# Side-chain replacements in a minibinder against a DUF5329 protein

The target is a DUF5329 domain-containing protein from Holophagaceae.

Target sequence: MIPVPLLLLVAPAPMPEAQKIEALIQAVADLQGAVFFRNGSQHAPKEAAEHLRLKWKNAGRKVKTAPEFIQYCASGSSLSGKPYEIRFRDGRTVLARDWLWTELKRMEAKP

Starting binder sequence: MNFSADAILQMIDLFYEFKNKPVTDEMKAELKRKLRGIFERNGVEATEEEFNAFYEPFLELIKESQ

Computed backbone of the complex, before any changes:
């Protein structure tokens, strides 16, 4: 009988999309020395993560994949259209969508 | 009333916009206007009675979040 780890080496299944989305939300929650910007106001990373999780859980069929989550939930306000931003301790500001895409690519490159 | 995912996401964003604002008559009026705007933009047909039956619990959720 072939052990399960050996079978995974032959044709490894991709990480389930929900696990990727959970990891992205957790990466936001775990930001250190950074703030999340929405509609011109700053918010703590944990509050931002809670907001994104609520959007994800209510996005229905629009969001089945991590790319869809970034596009429909985490890129900006559905109400105002303004993009979400992350400002780091050194003053650097990036679009949340770009930061999350980078995190997704890093996650998908790991064995 | 049946809400699209777009309407629901807009309502969640509206909730998070208002959850940290003091509850005043001005705040309540602004919230009501924006919620009506979400109904209108998303083609949600509701009588005034139906709208208020949704608005009042929505406002209460915001108050409870504070």
């Amino acid at each position: 009988m072939i052990p399960v780890p050996l079978l995974l080496l032959v044709a490894p299944a991709p990480m389930p999309e929900a696990q990727k989305i959970e990891a992205l939300i957790q990466a936001v929650a775990d930001l250190q020395g950074a703030v999340f910007f929405r509609n011109g106001s700053q918010h703590a990373p944990k509050e931002a993560a809670e907001h994104l999780r609520l959007k994800w859980k209510n996005a229905g069929r629009k969001v089945k994949t991590a790319p869809e989550f970034i596009q429909y939930c985490a890129s900006g306000s559905s109400l105002s259209g303004k993009p979400y931003e992350i400002r780091f301790r050194d003053g650097r500001t990036v679009l949340a969508r770009d930061w999350l895409w980078t995190e997704l690519k890093r996650m998908e490159a790991k064995p | 009333m049946n809400f699209s995912a777009d309407a629901i996401l807009q309502m969640i964003d509206l909730f998070y916009e208002f959850k940290n604002k003091p509850v005043t008559d001005e705040m309540k009026a602004e919230l009501k206007r924006k919620l009506r705007g979400i109904f209108e933009r998303n083609g949600v047909e509701a009588t005034e009675e139906e709208f208020n039956a949704f608005y009042e619990p929505f406002l209460e959720l915001i108050k409870e979040s504070q």

All structures and effects of sequence changes are computed predictions, not measurements.

## Arginine in place of Leu9

Does arginine in place of the binder's Leu9 impair binding?

Prediction: Yes, severely. In the binder's first helix, Leu9 rests against target Lys55 and Ala59. The mutant cannot be placed reliably, perhaps because arginine brings positive charge beside that lysine. The starting design remains the incumbent, the best so far.

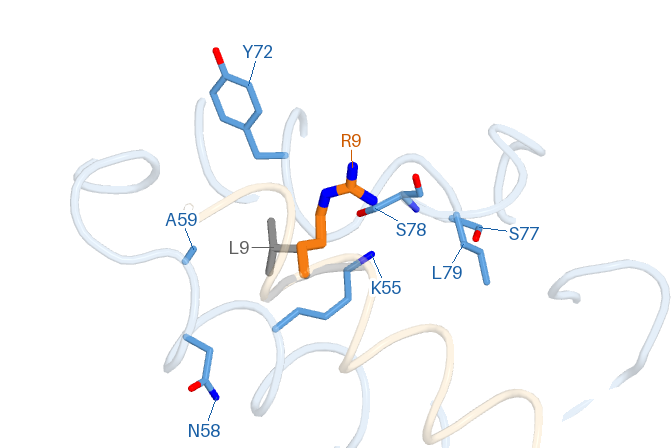
Arginine (orange) in place of Leu9 (gray), overlaid on the incumbent's pose near target Lys55 and Ala59 (blue). Dashes in these pictures mark polar contacts in a single prediction; some don't hold up in repeat predictions, and the text doesn't count them.

## Arginine in place of Gln10, phenylalanine in place of Leu14

How does affinity change with these first-helix replacements?

Prediction: It falls steeply. Gln10 and Leu14 touch target loop residues Ser78 and Leu79, respectively. No dependable complex emerges; either larger side chain might crowd the loop.

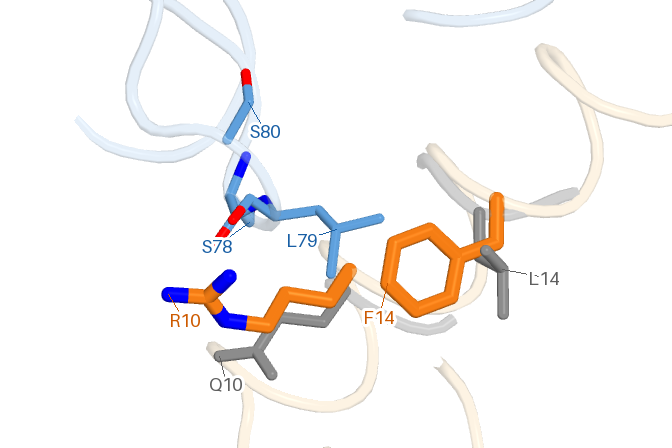
Arg10 and Phe14, overlaid on the incumbent's pose near target Ser78 and Leu79.

## Tyrosine in place of Leu9, threonine in place of Arg41

Is binding worse or better with Tyr9 and Thr41?

Prediction: Much worse. The mutant's placement is uncertain. Arg41, in the binder's second helix, only grazes target Leu79, so a bulky ring at position 9 is the likelier, though unproven, cause.

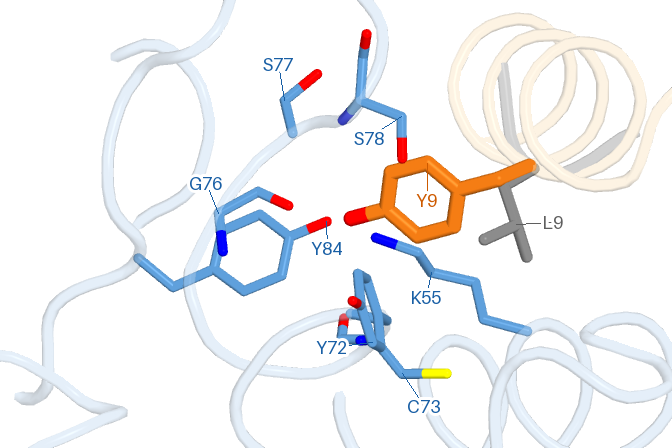
Tyr9, overlaid on the incumbent's pose near target Lys55, Tyr72 and Ser78.

## Glutamate in place of Ala5, histidine in place of Asn20

With Glu5 and His20, does the binder bind more or less avidly?

Prediction: More avidly, it seems, and this mutant becomes the incumbent. In a binder loop, Asn20 hardly reaches target His43 and Glu47, whereas His20 lies against Glu47 and hydrogen-bonds to it. In the first helix, Glu5 keeps alanine's contact with target Ala59 and trades Lys62 for Gly60.

Elsewhere, binder Lys19 gains a salt bridge to target Glu47, while Leu9 and Gln10 reach target Asn58 and Leu79, respectively. Engaging Glu47 plausibly helps, but neither replacement can be credited alone.

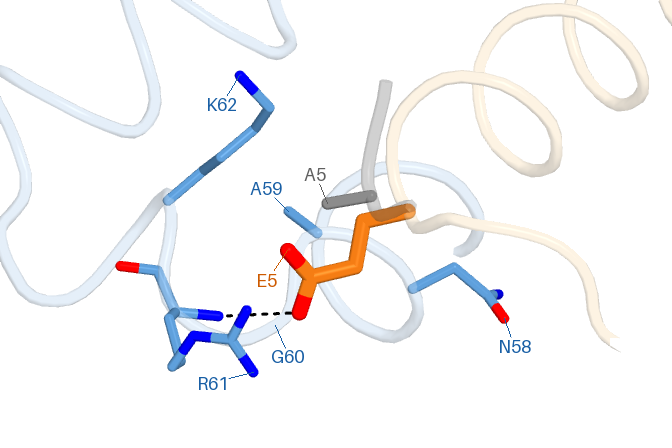
Glutamate in place of Ala5, near target Ala59, Gly60 and Lys62.

## Tyrosine in place of Lys19

Does tyrosine at this first-helix position impair binding?

Prediction: Yes, greatly. Tyr19 touches and hydrogen-bonds to target Glu47 but cannot reproduce lysine's salt bridge. The lost charge may outweigh new backbone hydrogen bonds linking binder Leu9 and Gln10 to target Ser78. Binder Asp13 also loses contact with target Ser77.

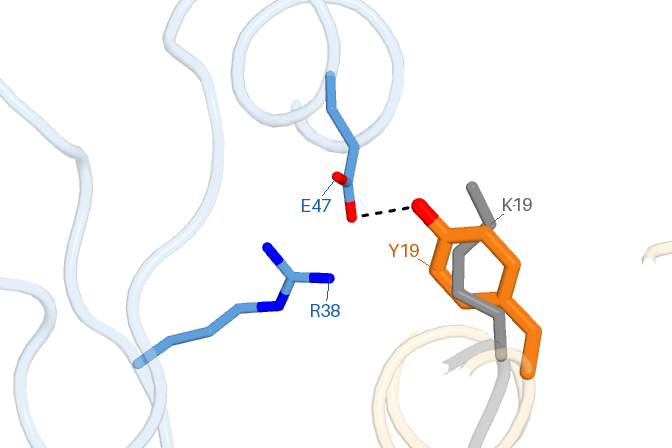
Tyrosine in place of Lys19, near target Arg38 and Glu47.

## Glutamate in place of Ile12, tryptophan in place of Leu14

What happens to affinity with Glu12 and Trp14?

Prediction: It drops sharply. Ile12, in the first helix, nestles against Leu54, Lys55 and Asn58 of a target helix. The mutant finds no convincing placement. Burying a carboxylate could be costly, as could fitting tryptophan beside target Leu79.

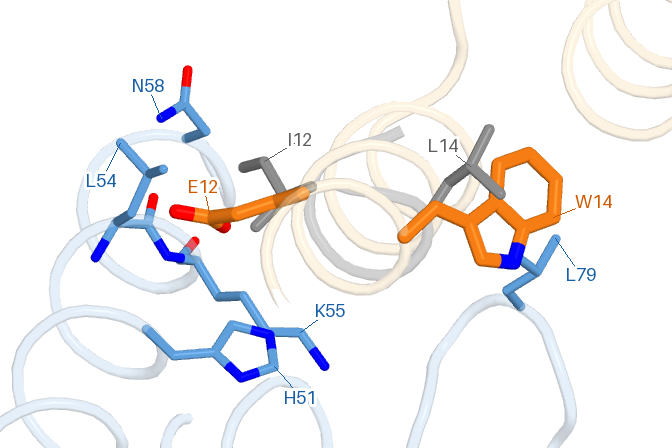
Glu12 and Trp14, overlaid on the incumbent's pose near target Leu54, Lys55 and Leu79.

## Phenylalanine in place of Asp13

Is binding worse or better with Phe13?

Prediction: Far worse. From the first helix, Asp13 forms a salt bridge with target Lys55 and hydrogen bonds with His51, Ser78 and Tyr84. Phenylalanine's ring can supply none of these, which probably explains why no reliable complex is modelled.

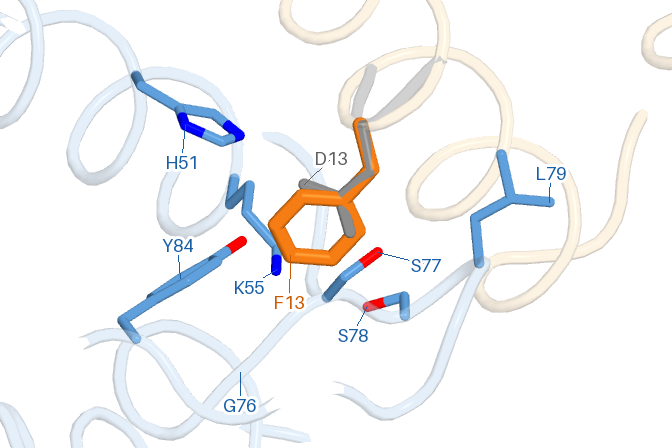
Phe13, overlaid on the incumbent's pose near target His51, Lys55, Ser78 and Tyr84.

## Alanine in place of Leu9, proline in place of Asp13

After these replacements, is binding more or less avid?

Prediction: Much less avid, it seems. The binding geometry is unresolved. Alanine offers less surface than Leu9 to target Lys55, Asn58 and Ala59, while proline removes Asp13's carboxylate and may distort the helix. Either could be responsible.

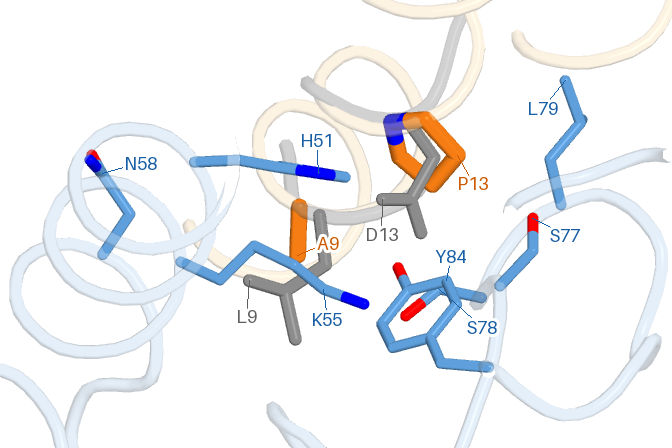
Ala9 and Pro13, overlaid on the incumbent's pose near target His51, Lys55 and Asn58.

## Valine in place of Ile12, glutamine in place of Glu17

Do these first-helix replacements impair binding?

Prediction: Yes, badly. Val12 touches the same target residues as isoleucine, and Gln17, like glutamate, only skims the target. Binder Tyr16 gains contact with target Leu54, but Leu9 loses target Asn58 and Lys19 loses its salt bridge. These shifts do not clearly explain so large a decline.

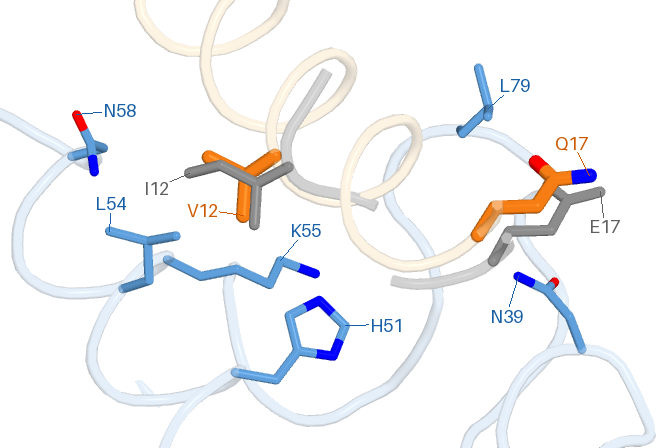
The Val12 and Gln17 replacements, near target Asn39, Leu54, Asn58 and Leu79.

## Phenylalanine in place of Gln10, arginine in place of His20

How does affinity respond to Phe10 and Arg20?

Prediction: It falls heavily. Gln10 lies against target Ser78 and Leu79, and His20 hydrogen-bonds to target Glu47. Arginine could in principle pair with that glutamate, but without a trustworthy structure the cause stays open.

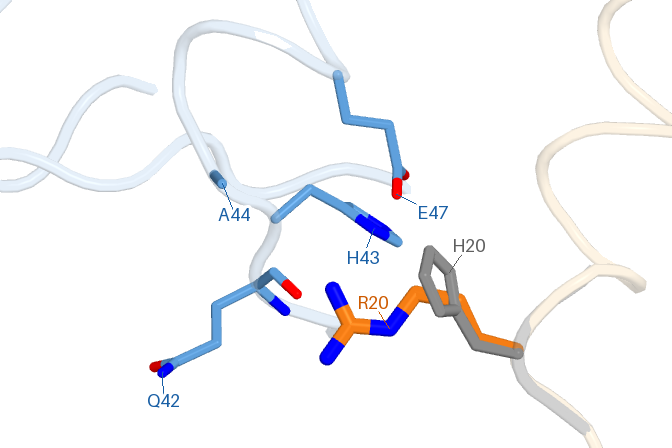
Arg20, overlaid on the incumbent's pose near target His43 and Glu47.

## Tyrosine in place of Ile38

Is binding worse or better with tyrosine at this second-helix position?

Prediction: Much worse. Binder Ile38 leans on target Leu79, whereas Tyr38 makes no lasting target contact. Binder Lys19 also loses its salt bridge, suggesting that a poorly fitting ring disturbs the wider interface.

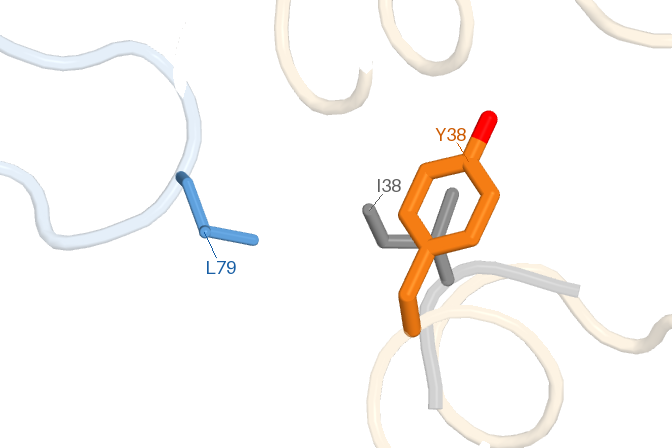
Tyrosine in place of Ile38, near target Leu79.

## Valine in place of Glu5

With Val5, does the binder bind more or less avidly?

Prediction: More avidly, apparently, making this the new incumbent. Glu5 touches target Ala59 and Gly60; Val5 touches Ala59 and Lys62. A compact nonpolar group may better suit alanine's methyl and lysine's hydrocarbon stem, even though binder Leu9 loses contact with target Ala59.

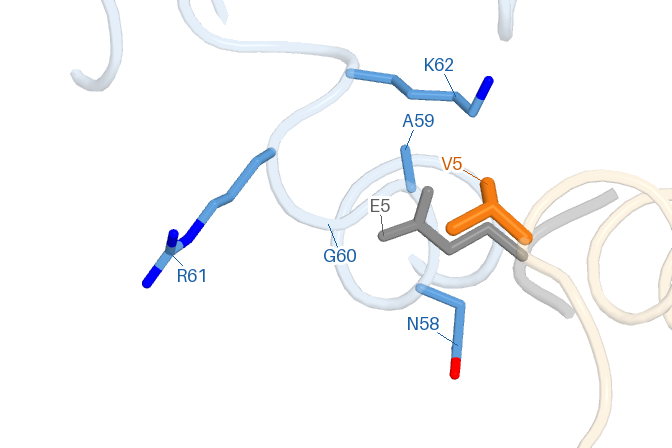
Valine in place of Glu5, near target Ala59, Gly60 and Lys62.

## Glutamate in place of Leu9, methionine in place of Ile12

Do Glu9 and Met12 impair binding?

Prediction: Yes, severely. Leu9 and Ile12 both press against target Lys55 and Asn58, and the mutant has no well-defined placement. Glutamate sacrifices nonpolar surface and methionine changes the packing shape, but this pair cannot separate their effects.

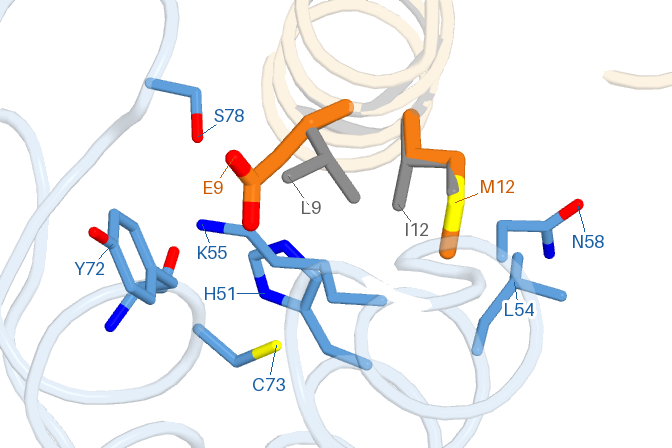
Glu9 and Met12, overlaid on the incumbent's pose near target Leu54, Lys55 and Asn58.

## Aspartate in place of Glu17, arginine in place of Lys19

What change in affinity follows from Asp17 and Arg19?

Prediction: It rises, and both replacements join the incumbent. Glu17 merely brushes target Asn39 and Leu79, while Asp17 forms a salt bridge with target Arg38 and a hydrogen bond with Asn39. Lys19, by now simply resting against target Glu47, gives way to an arginine that makes a salt bridge with target Glu50. Both charges are conserved, so better geometry probably explains the joint gain.

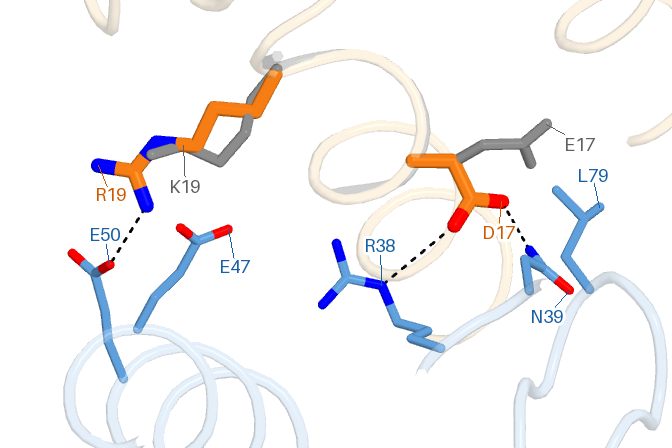
The Asp17 and Arg19 replacements, near target Arg38, Asn39, Glu47 and Glu50.

## Methionine in place of Ile12

Is binding worse or better with Met12 alone?

Prediction: Far worse. Methionine keeps target Leu54 and Asn58 but loses Lys55. Binder Asp13 also stops packing against that lysine, although Tyr16 gains target Leu54. Isoleucine's particular size and shape seem to suit this helix surface.

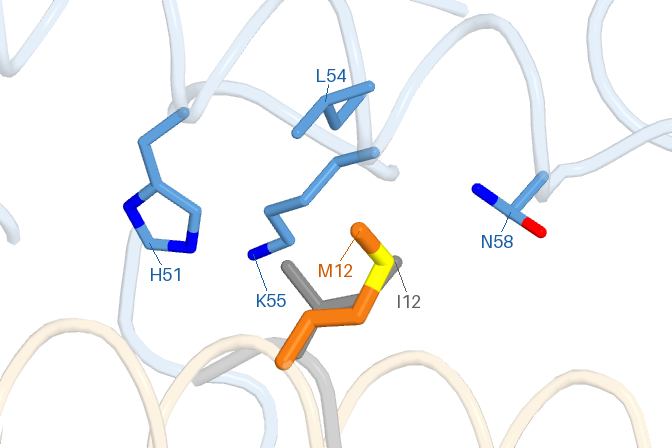
Methionine in place of Ile12, near target Leu54, Lys55 and Asn58.

## Methionine in place of Ile38

With Met38, is binding more or less avid?

Prediction: Less avid, it seems. Like tyrosine, methionine fails to maintain isoleucine's contact with target Leu79, suggesting that hydrophobicity is not enough without a compact, branched shape.

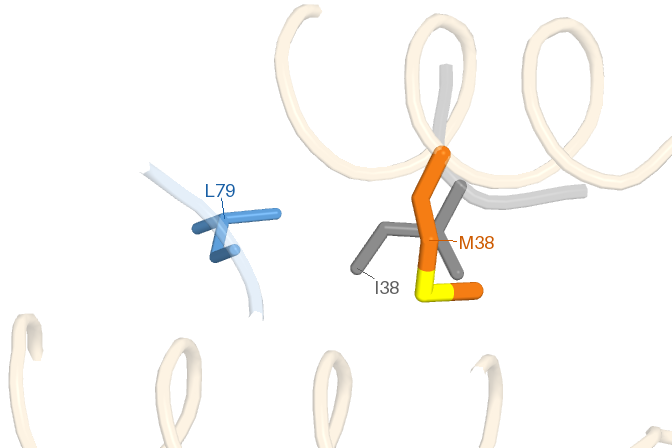
Methionine in place of Ile38, near target Leu79.

## Isoleucine in place of Tyr16, phenylalanine in place of Arg19

Do these first-helix replacements impair binding?

Prediction: Yes, greatly. Tyr16 sits among target Arg38, Glu47, Glu50 and His51, with a hydrogen bond to Glu50 and a backbone hydrogen bond to Arg38. Ile16 loses both bonds and exchanges the glutamates for target Leu54 and Lys55. Phe19 forfeits the Glu50 salt bridge and finds no stable partner.

Among other shifts, binder Asp13 gains a salt bridge to target Arg38 but loses its hydrogen bond to His51. Both replacements abandon the target's acidic patch, a plausible cause of the decline.

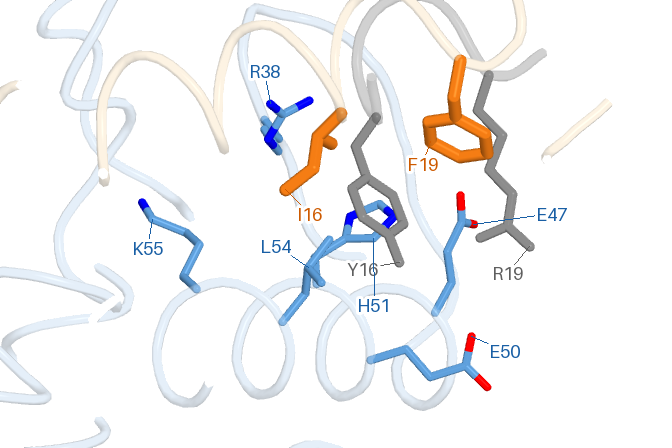
The Ile16 and Phe19 replacements, near target Arg38, Glu47, Glu50 and His51.

## What this target wants from a binder

The best design carries Val5, Asp17, Arg19 and His20, and is predicted to bind far better than the start.

Final sequence: MNFSVDAILQMIDLFYDFRHKPVTDEMKAELKRKLRGIFERNGVEATEEEFNAFYEPFLELIKESQ

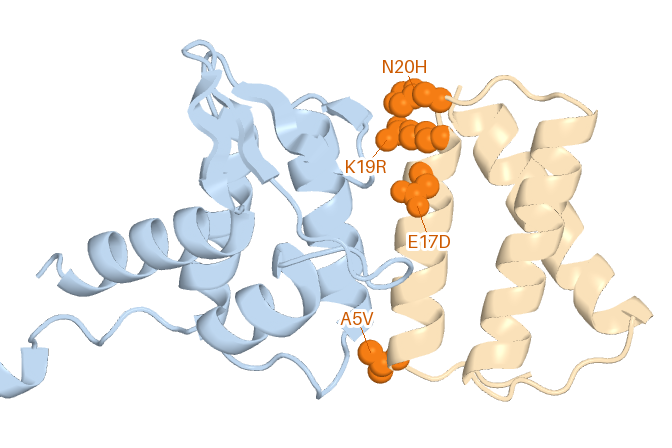
The final complex, with the target pale blue, the binder pale orange and side chains that differ from the start as orange spheres.

The predictions favor an interface carried by the binder's first helix, with Asp13 bonded to target His51, Lys55, Ser78 and Tyr84. Nearby, they favor branched nonpolar side chains: Val5 against target Ala59 and Lys62, Leu9 and Ile12 along the target helix, and Leu14 and second-helix Ile38 against target Leu79.

Farther along, they favor well-placed polar groups: Asp17 for target Arg38 and Asn39, Tyr16 and Arg19 for target Glu50, and His20 for target Glu47. Support for these four, and for Gln10 and Leu14, comes from modelled contacts and paired replacements.

The predictions disfavor charge at binder position 9, losing the carboxylate at 13, aromatic rings at 19, and methionine in place of Ile12 or Ile38. Where the modelled packing is close, shape appears to matter as much as chemical class.